# Designing a minibinder for a PIN domain protein

The target is a PIN domain-containing protein from the Patescibacteria group.

Target sequence: MRIFVDSDVVVSSFLSQLGAAHFLLSITSIQIFISSLSKKGLETVIKRLGIGSDMLTTLIKNNLEVAILSESLSEIKESFKQYVLDENDAHILAGAKAAKANFLITYNVKDFKIEKIKQDLGILALTPGNFLQYLRSIE

Starting binder sequence: MNLFERLLALMPNLTGDDLLIAVQALKEDLEVRGKTGEFIREIKKRNPKVASDPEFRKKLKRRFPEFAKEVDSY

All structures and outcomes here are computational predictions, untested by experiment.

1. D18E and R62E on the binder: predicted binding goes down relative to the starting design. Originally, Asp18 forms a salt bridge with target Arg48, and Arg62 forms one with target Asp111. The mutant cannot be placed reliably. Putting an acid near that aspartate may cause repulsion, but neither mutation is tested alone. The starting design remains the current lead.

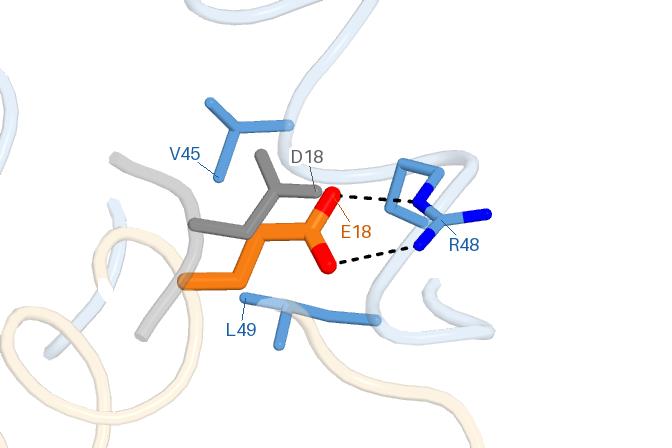
D18E beside target Val45, Arg48 and Leu49, with the old side chain gray, the new one orange and target residues blue. Dashes in these pictures mark polar contacts in a single prediction; a bond that most other predictions lack is treated as absent in the text.

2. With L10K, Q24H and R63E, the binder is predicted to hold the target more tightly. Lys10 rests against target Leu49 as the leucine did, and His24 adds a hydrogen bond to target Asn108. Glu63 gives up the arginine's hydrogen bond to target Asn108 and salt bridge to Asp111, so the gain may come despite that change. All three carry forward.

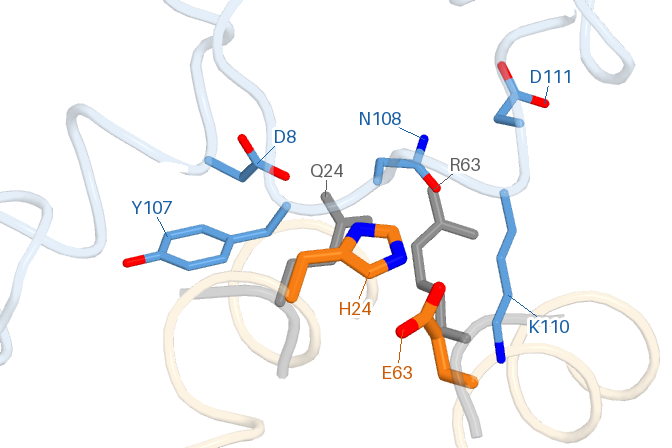
Q24H and R63E near target Asp8, Asn108, Lys110 and Asp111.

3. Relative to the current lead, L14M, D18E and E31A weaken the modelled association. Leu14 packs against target Arg48 and Leu49, whereas Met14 keeps only Leu49. Glu18 preserves the salt bridge to target Arg48, and position 31 has no lasting contact either way. Poorer packing at 14 is one possible cause, and the mutant is dropped.

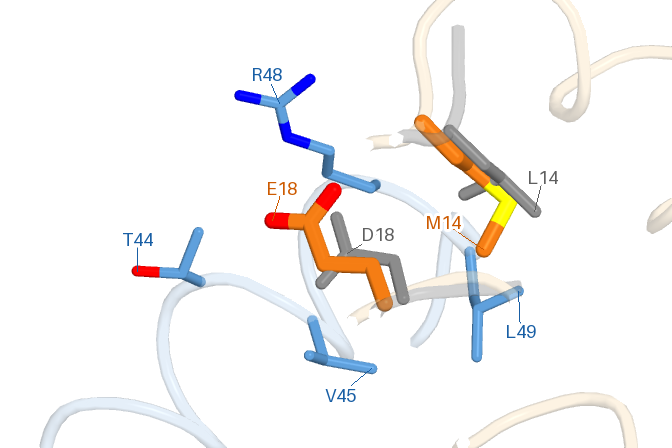
D18E and L14M beside target Val45, Arg48 and Leu49.

4. L30K is expected to improve binding greatly. Leu30, in a binder loop, has no stable contact, and Lys30 only grazes target Leu18. Elsewhere, binder Arg6 and Leu7 engage target Leu15 and binder Thr15 meets target Arg48, while binder Asp18 and His24 lose some contacts. Lysine may suit this loop better and shift how the binder sits, since its own contact explains little. This becomes the current lead.

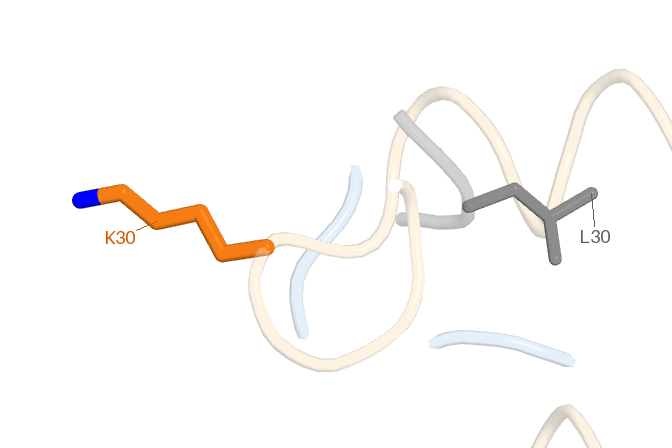
L30K, with the old binder laid onto the new pose and no target residue close enough to draw.

5. D18E and E63Y on the binder: computed binding goes up. Tyr63, in helix 5, replaces a negative charge near target Asp111 with packing and a hydrogen bond to it. The longer Glu18 keeps its salt bridge and adds packing against target Arg48 and Leu49. Relief of repulsion is a plausible explanation, though the two effects cannot be separated. Both mutations join the current lead.

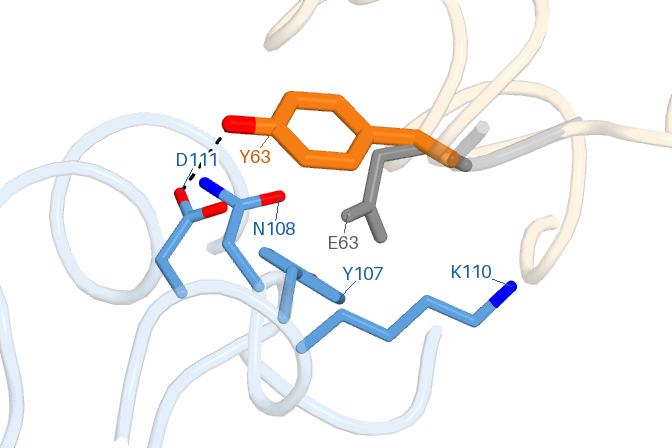
E63Y among target Tyr107, Asn108, Lys110 and Asp111.

6. Once I21L is introduced, the binder is predicted to bind more loosely. This helix 2 position touches target Asp8 and Val11 with either side chain, so the contacts do not explain the loss. Isoleucine branches closer to the backbone and may simply fit better. Ile21 stays.

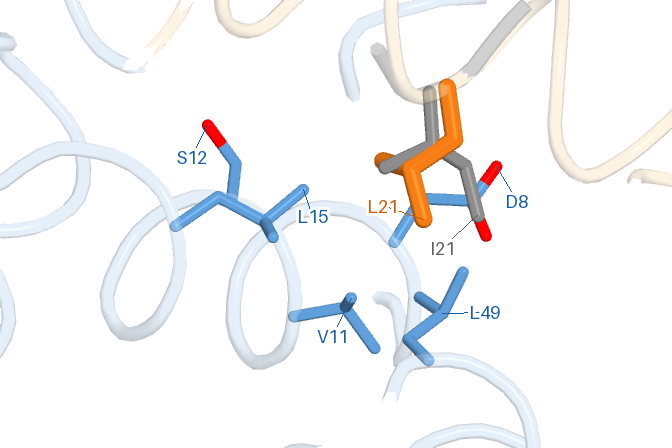
I21L beside target Asp8, Val11, Ser12 and Leu15.

7. Compared with the current lead, L7V, I21H and D29Y greatly weaken the predicted association. In the lead, Leu7 lies against target Leu15, Ile21 against target Asp8 and Val11, and Asp29 hydrogen-bonds to target Ser16. The mutant has no dependable pose and is discarded. A shorter side chain at 7, a polar ring at 21 or extra bulk at 29 could each contribute.

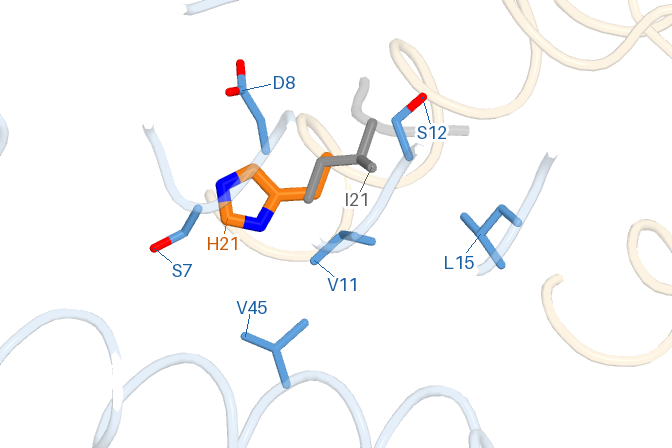
I21H near target Asp8, Val11, Leu15 and Val45.

8. L3F, E28K and K30Q are expected to impair binding severely. Leu3 normally packs against target Leu15 and Ser16, and Lys30 shares a backbone hydrogen bond with target Leu18. Glu28 hydrogen-bonds to target Tyr107 and the backbone of Ala20 and Ala21. No trustworthy complex emerges for the mutant. A lysine side chain cannot accept hydrogen bonds, making E28K a suspect, but all three are left behind.

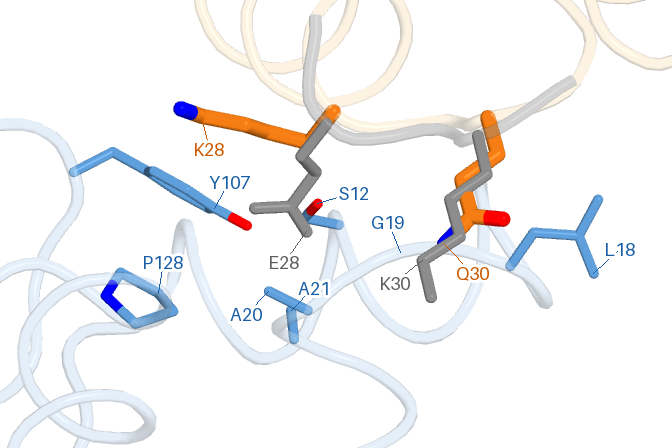
E28K and K30Q near target Leu18, Ala20, Ala21 and Tyr107.

9. A25F, E28V and R62W on the binder: predicted binding falls sharply, and the lead stands. Ala25 ordinarily nestles against target Ser12 and Leu15, where phenylalanine may not fit. Valine cannot reproduce Glu28's hydrogen bonds, nor tryptophan Arg62's salt bridge. With the mutant's placement uncertain, these remain chemical inferences.

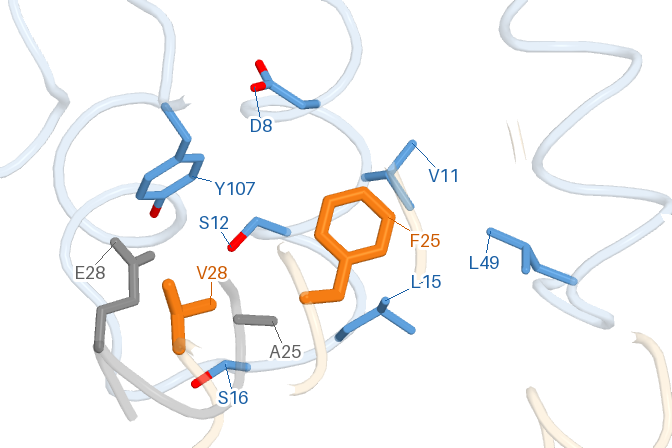
E28V and A25F near target Ser12, Leu15, Ser16 and Tyr107.

10. With A25N, Y63S and P65D, the modelled binder holds on far more loosely. Asn25 gains a hydrogen bond to target Ser12 but loses alanine's packing against target Leu15. Ser63 hardly reaches target Asn108 and lets go of Asp111, while Asp65 loses proline's faint touch on target Lys110. The new bond apparently cannot offset the losses, and none of these mutations is kept.

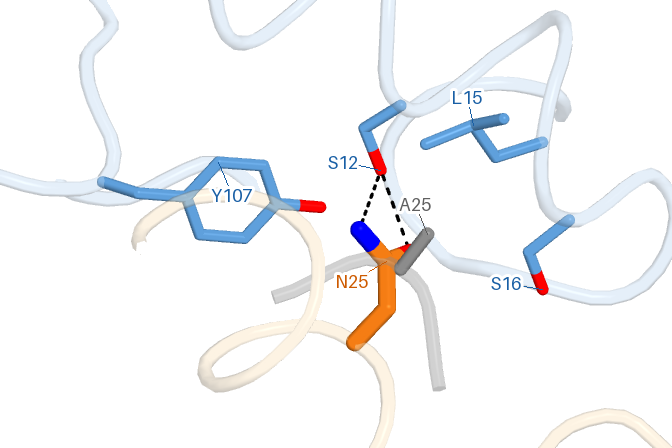
A25N beside target Ser12, Leu15, Ser16 and Tyr107.

11. Relative to the current lead, E28M greatly weakens the computed association. Methionine still packs against target Tyr107, but the hydrogen bonds to that residue and to the target backbone at Ala20 and Ala21 disappear. Some contacts from binder helix 1 go too. This single mutation suggests that the site needs glutamate's hydrogen-bond acceptors, and that similar length is not enough. Glu28 stays.

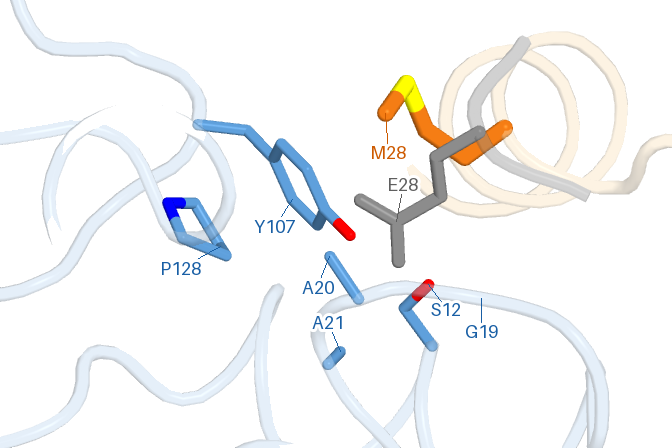
E28M among target Gly19, Ala20, Ala21 and Tyr107.

12. T15W is predicted to make no real difference to binding. Thr15, in a binder loop, only brushes target Arg48 in the current lead, while tryptophan packs against it. The added contact brings no evident benefit, perhaps because it is peripheral, so threonine is retained.

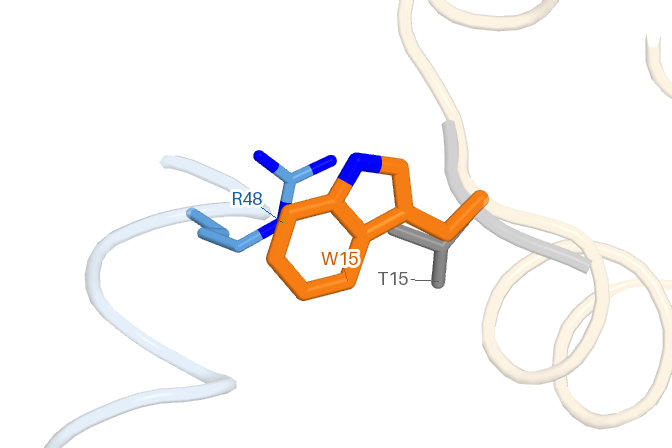
T15W beside target Arg48.

13. I21M on the binder: modelled binding goes down. Methionine still meets target Asp8 and Val11, but contacts shift elsewhere. Among them, binder Glu28 gains a hydrogen bond to target Ser12, while binder Lys10 and Lys30 lose theirs to the target backbone. As with leucine, a different hydrophobic shape seems to fit less well, and the lead is unchanged.

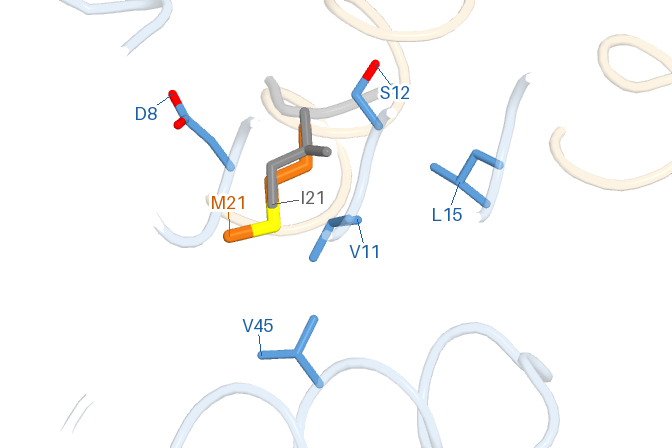
I21M near target Asp8, Val11, Ser12 and Leu15.

14. Once E18V and R62Y are introduced, the binder is expected to bind much more loosely. Val18 keeps contact with target Leu49 but loses Arg48. Tyr62 holds on to target Lys110, adding a hydrogen bond to its backbone, but loses Asp111. Removing both salt bridges probably explains the drop, though their shares are unknown. Neither mutation is kept.

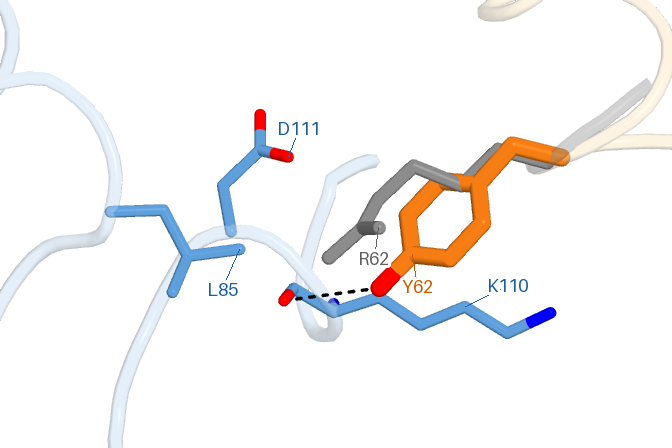
R62Y beside target Leu85, Lys110 and Asp111.

15. Against the current lead, I21V, A25V and E28D greatly weaken the predicted association. Both valines keep their predecessors' packing partners. The shorter Asp28 still hydrogen-bonds to target Ala20 and Tyr107, but loses the bond to Ala21 and the packing against Tyr107. Binder Tyr63 gains contacts without rescuing the mutant, which is set aside. Reach at 28 may matter, although the valines could also fit poorly or destabilize helix 2.

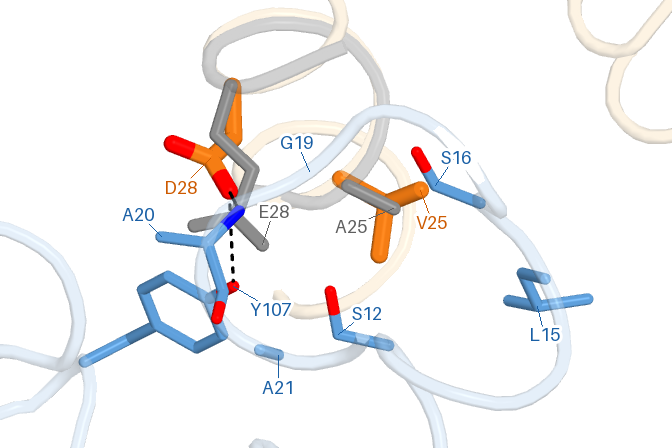
E28D and A25V near target Ser12, Leu15, Ala20, Ala21 and Tyr107.

16. R6K and D17S leave predicted binding about the same. Lys6 loses arginine's hydrogen bond to the backbone of target Leu15, and position 17 has no persistent contact before or after. That bond appears dispensable, but with nothing gained, the current lead stays.

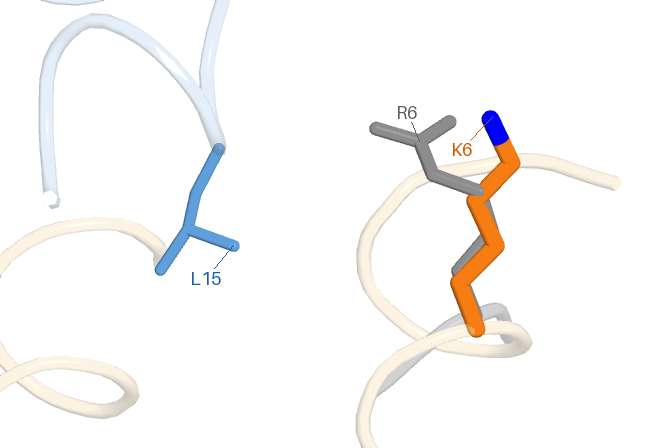
R6K beside target Leu15.

The best design overall is mutant 5, which differs from the start by L10K, D18E, Q24H, L30K and R63Y. It is predicted to bind far better than the starting design, and its interface is modelled with confidence.

Final binder sequence: MNLFERLLAKMPNLTGDELLIAVHALKEDKEVRGKTGEFIREIKKRNPKVASDPEFRKKLKRYFPEFAKEVDSY

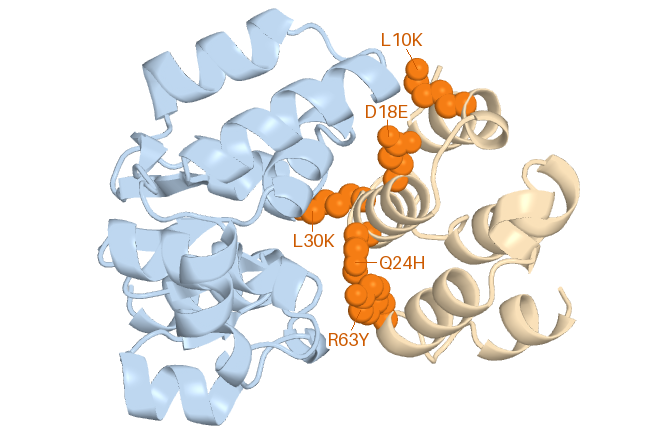
The final complex, with the target pale blue, the binder pale orange and side chains that differ from the start as orange spheres.

The predictions favor an interface built around binder helix 2. The clearest preferences are glutamate at 28, hydrogen-bonding to target Ala20, Ala21 and Tyr107, and isoleucine at 21, against target Asp8 and Val11. A small alanine at 25 also seems preferred, though it is only ever changed alongside other residues. His24 bonds to target Asn108, Leu3 and Leu7 cover target Leu15, and lysine strongly outperforms leucine at loop position 30.

The combined mutations suggest matching the target's charges: an acid at binder position 18 for target Arg48, and arginine at 62 with a hydrogen-bonding tyrosine at 63 for target Asp111. Binder positions 6, 15 and 17 tolerate the substitutions tried. The predictions argue against reshaping Ile21, crowding position 25, replacing Glu28 or giving up both salt bridges.